Reading a minibinder interface through its mutations

The target is a putative Se/S carrier protein-like domain-containing protein from unclassified Nitrospinota, possibly just one domain of it: MIEENIALFISTHETLRAEKILKSENIDFKTVIKPRTITSECGFGLKFNSHYREKILIICKNNNLRLIGIFISIGKDIWKKIELN

The starting design is an 88-residue minibinder: SIEVKEMLVFTGIAKSGEVLEIYVGIPENGPALVSAEDPDARAYEIEAPVDTLEDARAAAFEALARVLGGKDEIESLEFNPDEVENFN

This is the structural model for those sequences.
Amino acid sequence: MIEENIALFISTHETLRAEKILKSENIDFKTVIKPRTITSECGFGLKFNSHYREKILIICKNNNLRLIGIFISIGKDIWKKIELN
Amino acid sequence: SIEVKEMLVFTGIAKSGEVLEIYVGIPENGPALVSAEDPDARAYEIEAPVDTLEDARAAAFEALARVLGGKDEIESLEFNPDEVENFN
């Protein structure tokens, strides 16, 4: 069973920029409407398998992508932000 | 999470001359999420039912009006067919 990860970026424009970069790197992901249980605001996010988490972080750093964080589900409507250095 | 099947992009021009992009993310089921960036870099989002391009334009127009503070502040709103994203 694959753990759900959602990456959030500072804006929709940044999310789409991230999407294009990840697609060029052959990362398997889905663009999603952000669950409002992560934050009360609406928005878009990128959903991906935990397997790609480390590679996605490297790609984000190398491309100066404005990542807010990566969130994982730890219960019904409960999300944990993964610690980033 | 609700997967987005298609993303439509509109370009809005305010009477002030400001240029904004409005994104319409259409899921397989349920309302679209419409996102317009305000001048202070905050996203302004609304949900709207979207079945047609005309629906998407109407929703984009509403979001733009909210960002600009009224319909009278809108100079133009144009659909960008070259910017459409299809997922899958």

The site spans a helical face of the target (Thr12, His13, Leu16, Glu19, Lys23), a strand from Lys30 to Ile33, and a patch around Cys42, Phe44 and Lys47. The binder's N-terminal loop pairs with that strand through backbone hydrogen bonds, while its own strands cover the rest. All structures and binding effects here are model predictions, not experimental findings. Each round mutates the best design so far, called the parent.

What does I2A+L33S do to the starting design? Binder Ile2 packs against target Ile33 and shares a backbone hydrogen bond with it, while binder Leu33 covers target Ile33, Cys42, Gly43 and Phe44. Predicted affinity is about unchanged, and the parent stays. Ala2 keeps the backbone bond and Ser33 still touches target Ile33 and Phe44, though binder Glu85 loses a salt bridge to target Lys23. Binder Val4 now reaches target Ile33, perhaps making up for the smaller side chains.

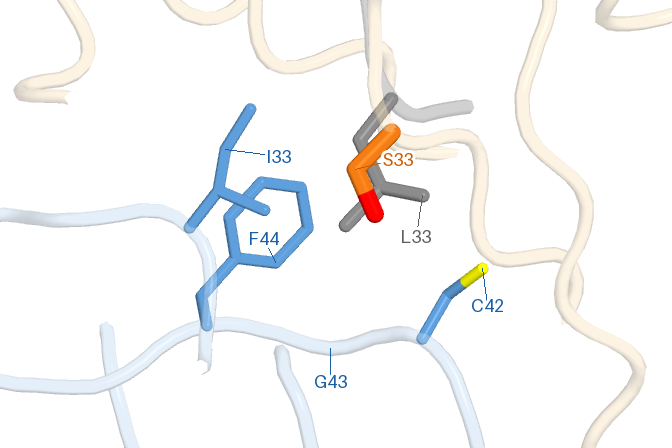
L33S beside target Ile33, Cys42, Gly43 and Phe44, with the old side chain gray, the new one orange and target residues blue. Dashes in these pictures mark polar contacts in a single prediction; the discussion ignores those that don't recur across predictions.

How does E21R+A41G compare? Both sit in binder strands, where Glu21 only grazes target His13 and Ala41 has no lasting contact. The variant is expected to be a stronger binder and becomes the parent. Neither new residue touches the target consistently, so the contacts do not explain the gain.

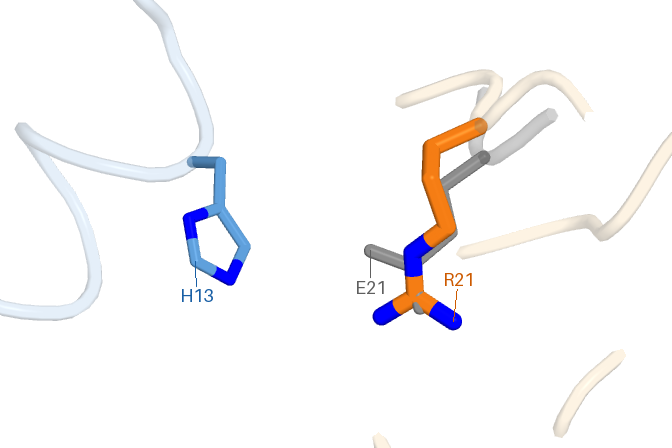
E21R with target His13.

What happens with M7V+E37R? Met7, in the binder's first strand, rests on target Leu16 and Phe44. Glu37, in its third, lies against target Ser11 and Thr12 and hydrogen-bonds to the backbone of Thr12 and His13. Predicted affinity is far lower, and the model cannot place the binder reliably. Valine may be too short to reach the hydrophobic pair, and arginine cannot accept backbone hydrogen bonds as a carboxylate does, but either explanation is a guess.

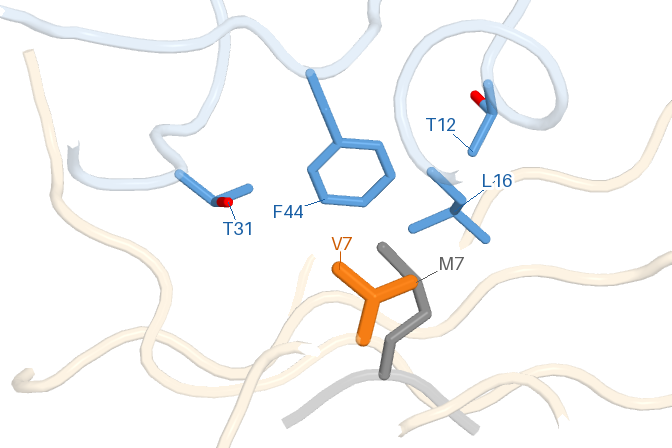
M7V with target Thr12, Leu16, Thr31 and Phe44.

How do the aromatic side chains of V4Y+L33W fare? Binder Val4 pairs its backbone with target Thr31 and nestles against Thr31, Val32 and Phe44, a phenylalanine that binder Leu33 also touches. This variant underperforms badly in silico. No trustworthy bound arrangement emerges, possibly because the space around target Phe44 cannot take two large side chains.

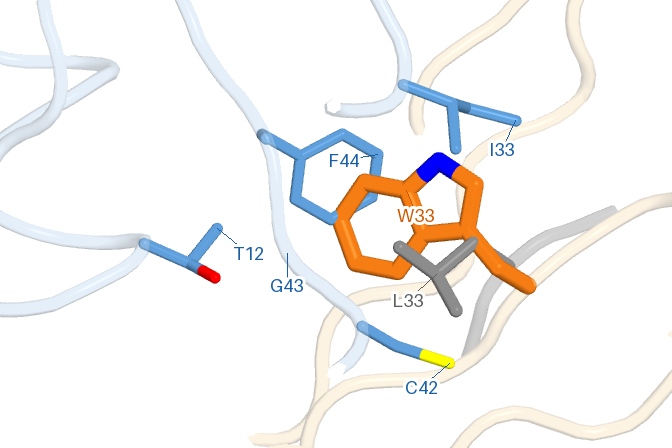
L33W overlaid on the earlier design's pose, with target Thr12, Ile33, Cys42, Gly43 and Phe44.

What about S1A+I2D, at the binder's N-terminus? In the parent, Ser1 hydrogen-bonds to target Glu4 and Lys47 and touches Val32 and Pro35, while Ile2 leans on target Ile33. The pair is predicted to destabilize the complex. Ala1 keeps the packing but loses the hydrogen bonds, and Asp2 keeps only its backbone bond. Since alanine was tolerated at position 2, the likelier costs are the missing hydroxyl or a charge beside hydrophobic Ile33.

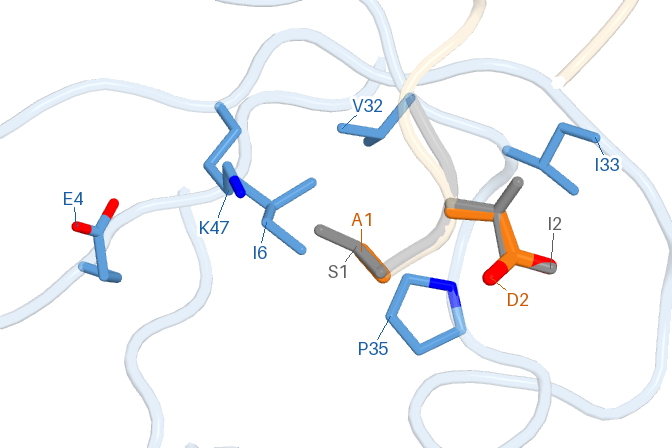
S1A+I2D with target Glu4, Val32, Ile33, Pro35 and Lys47.

What comes of replacing two glutamates in E3M+E85Y? Binder Glu3 lies along target Lys30 and forms a salt bridge with Lys47. Glu85, in the binder's sixth strand, sits near the like charge of target Glu19. Predicted affinity holds level, so the parent is kept. Met3 retains the Lys30 contact without the salt bridge, and Tyr85 settles on target Leu16. Removing a repulsion may offset losing an attraction.

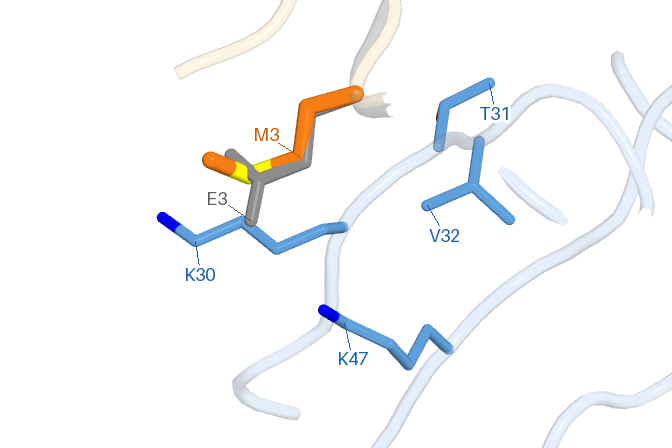
E3M with target Lys30, Thr31, Val32 and Lys47.

Where does S1H+E85H land? It replaces the binder serine that bonds to target Glu4 and Lys47, and the glutamate near target Glu19. The result is expected to be a weaker binder. Yet His1 preserves those hydrogen bonds and adds packing on Lys47, and His85 touches target Leu16. The contacts offer no clear reason for the decline.

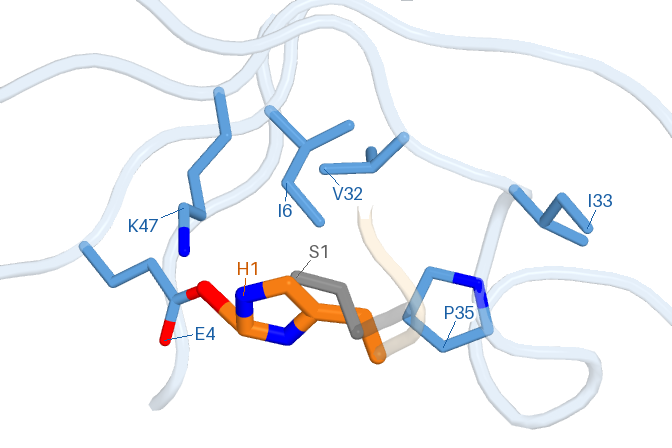
S1H with target Glu4, Val32, Pro35 and Lys47.

What is the effect of E37A+N86I? Binder Glu37 engages the backbone of target Thr12 and His13, whereas binder Asn86 only brushes target Lys23. Predicted affinity falls steeply. Ala37 has just a faint contact with His13, Ile86 has no persistent partner, and binder Met7 slips off target Leu16. Backbone NH groups at the start of a helix are good partners for a carboxylate, so losing Glu37 is the leading suspect, although it never changes alone.

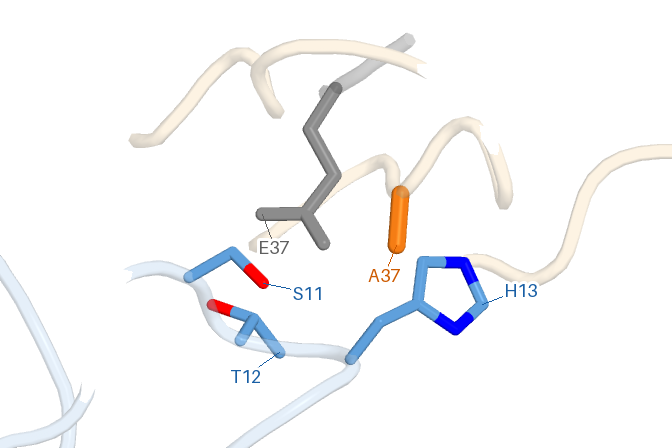
E37A with target Ser11, Thr12 and His13.

How does S1M+L33T perform? Binder Ser1 bonds to target Glu4 and Lys47, and binder Leu33 spans target Ile33 and the stretch from Cys42 to Phe44. The variant underperforms in silico. Met1 spreads over target Ile6, Val32, Pro35, Lys47 and Trp79 but makes no hydrogen bonds, and Thr33 keeps only Gly43 and Phe44. The broader packing apparently does not repay what the two positions give up.

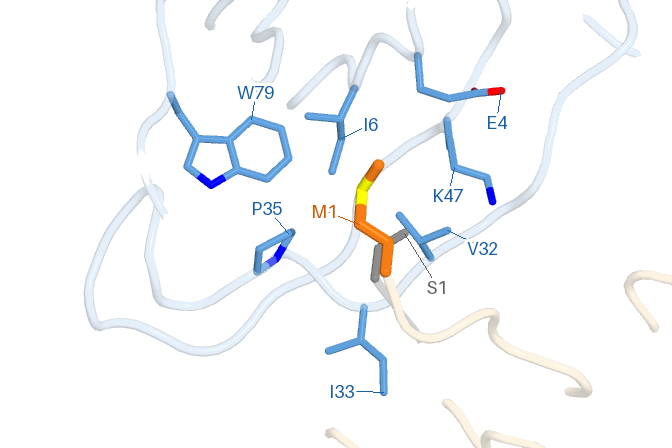
S1M with target Glu4, Ile6, Val32, Pro35, Lys47 and Trp79.

And G30H+E85R? Gly30 lies in a binder loop with no regular target contact, and binder Glu85 faces target Glu19. These mutations are predicted to stabilize the complex, and both pass into the new parent. Arg85 forms a salt bridge with target Glu19, hydrogen-bonds to the backbone of Leu16 and rests against Lys20. His30 stays clear of the target, and binder Ser1 loses touch with target Pro35. Turning repulsion into attraction is a plausible reason, though His30 could contribute indirectly.

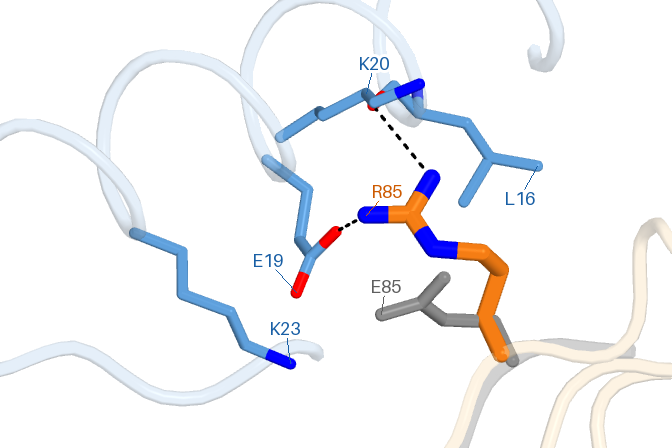
E85R with target Leu16, Glu19, Lys20 and Lys23.

What follows from R21E+Y23F? This restores the binder's original glutamate where Arg21 skims target His13, and takes the hydroxyl off neighboring Tyr23, which covers target Thr12, His13 and Leu16. Predicted affinity is lower. Both positions keep their contacts, and binder Ser35 even gains a hydrogen bond to target Thr12, so the loss is unexplained. It fits the earlier gain with Arg21, but Phe23 could equally be responsible.

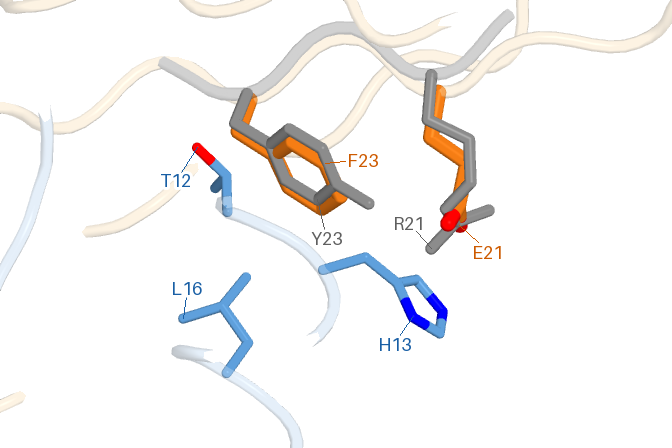
R21E+Y23F with target Thr12, His13 and Leu16.

How does the N-terminal loop respond to S1K+E3Q? Binder Ser1 and Glu3 both make polar contacts with target Lys47, and Ser1 also bonds to target Glu4. The variant is expected to be a much weaker binder. Lys1 makes only glancing contacts, and Gln3 stays on target Lys30 without the salt bridge. Adding a positive charge while removing a negative one probably suits this lysine-bearing surface poorly.

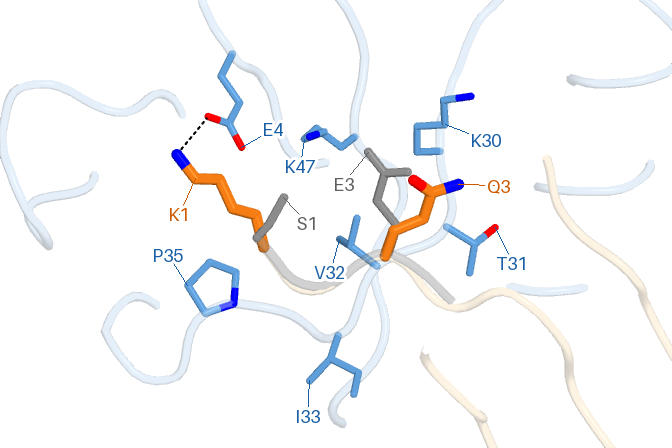
S1K+E3Q with target Glu4, Lys30, Val32, Pro35 and Lys47.

What does E45D+R85Y change? Glu45, in the binder's fourth strand, touches target Cys42, while binder Arg85 engages target Leu16, Glu19 and Lys20. Predicted affinity is much the same, and the parent stands. Asp45 still reaches Cys42, and Tyr85 trades the polar contacts for packing on Leu16. The salt bridge to Glu19 therefore looks replaceable in this background.

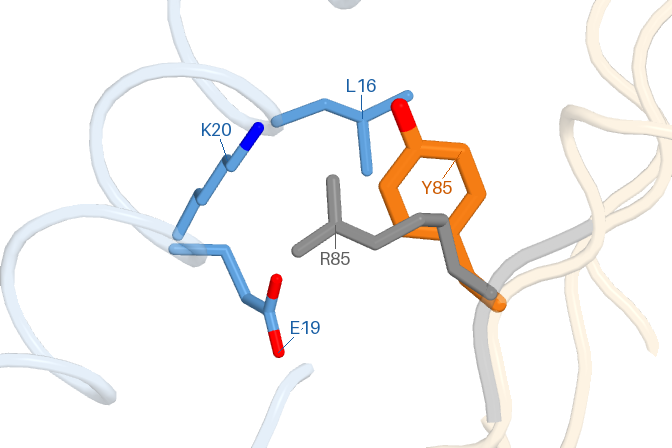
R85Y with target Leu16, Glu19 and Lys20.

How does the interface take Y23I+L33Y? Binder Tyr23 lies over target Thr12, His13 and Leu16, and binder Leu33 over target Ile33, Cys42, Gly43 and Phe44. The pair is predicted to destabilize the complex severely. Ile23 gives up target His13 and picks up Phe44, while Tyr33 loses target Gly43. A branched side chain may be a poor substitute for the ring at 23, and, as with tryptophan, a large ring may not fit at 33.

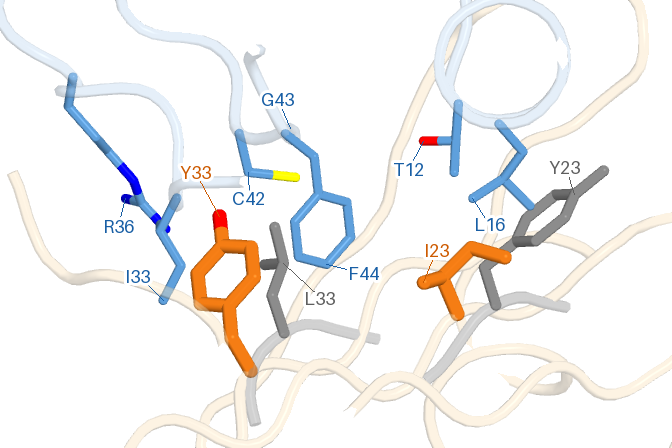
Y23I+L33Y with target Thr12, Leu16, Ile33, Cys42, Gly43 and Phe44.

What about P27S+F87V? Pro27, in a binder loop, is at the fringe of target Ile33, and Phe87, near the binder's C-terminus, packs against target Glu19 and Thr31. This variant underperforms the parent in silico. Ser27 is just as peripheral, and Val87 keeps only Thr31. Valine is probably too short to bridge helix and strand, though losing proline could also loosen the loop.

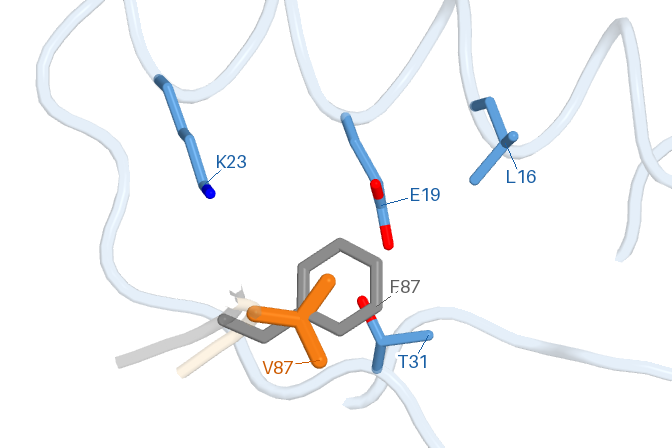
F87V with target Leu16, Glu19, Lys23 and Thr31.

Where does E3Q+P27L come out? Binder Glu3 pairs with target Lys47 and touches Lys30, while binder Pro27 scarcely meets target Ile33. Predicted affinity is far lower. Leu27 now packs against Ile33, but Gln3 again lacks the salt bridge. Both Gln3 variants fare very badly, yet the Met3 variant lost the same bridge without a net cost, so that loss alone is an incomplete explanation.

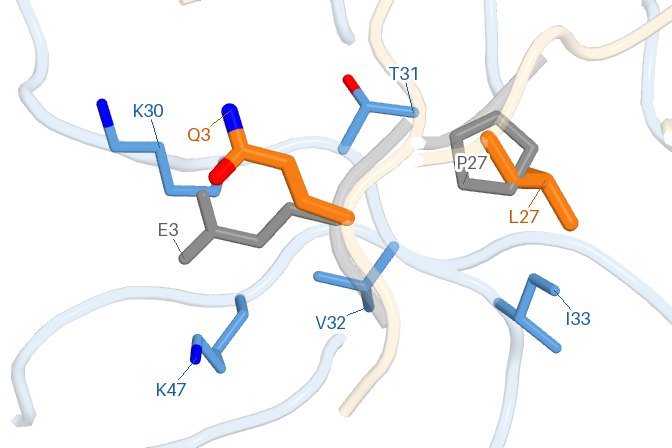
E3Q+P27L with target Lys30, Thr31, Val32, Ile33 and Lys47.

The best design overall carries E21R+G30H+A41G+E85R. It far outperforms the starting design in silico, with a confidently modelled interface: SIEVKEMLVFTGIAKSGEVLRIYVGIPENHPALVSAEDPDGRAYEIEAPVDTLEDARAAAFEALARVLGGKDEIESLEFNPDEVRNFN

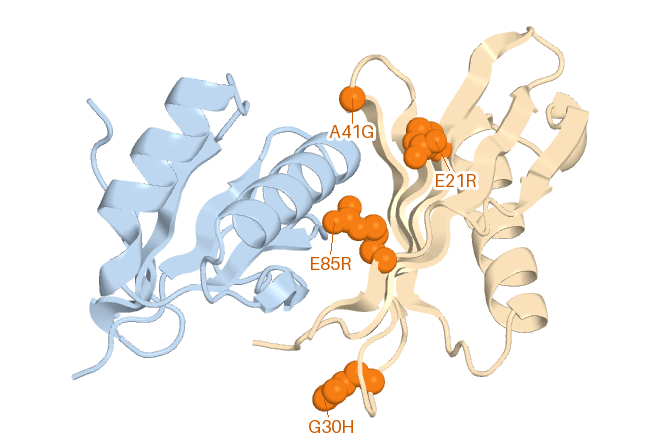
The final complex, with the target pale blue, the binder pale orange and side chains that differ from the start as orange spheres.

So what does this target want? Because mutations came in pairs, individual preferences remain inferences. The predictions favor a binder whose positions 2 and 4 pair their backbones with target Ile33 and Thr31, with serine at 1 bonding to target Glu4 and Lys47 and glutamate at 3 beside Lys47. They favor nonaromatic hydrophobic residues around target Phe44 (binder Val4, Met7 and Leu33), aromatic Tyr23 and Phe87 against the target's helical face, and a carboxylate at 37 for the backbone of target Thr12 and His13.

Opposite target Glu19, the predictions favor arginine at binder position 85, with tyrosine a possible alternative. Binder Arg21, His30 and Gly41 belong to the favored design without a clear contact role. The changes to avoid are large rings at binder positions 4 and 33, shorter side chains at 7 and 87, replacing Ser1, Tyr23 or Glu37, and aspartate at 2 or glutamine at 3.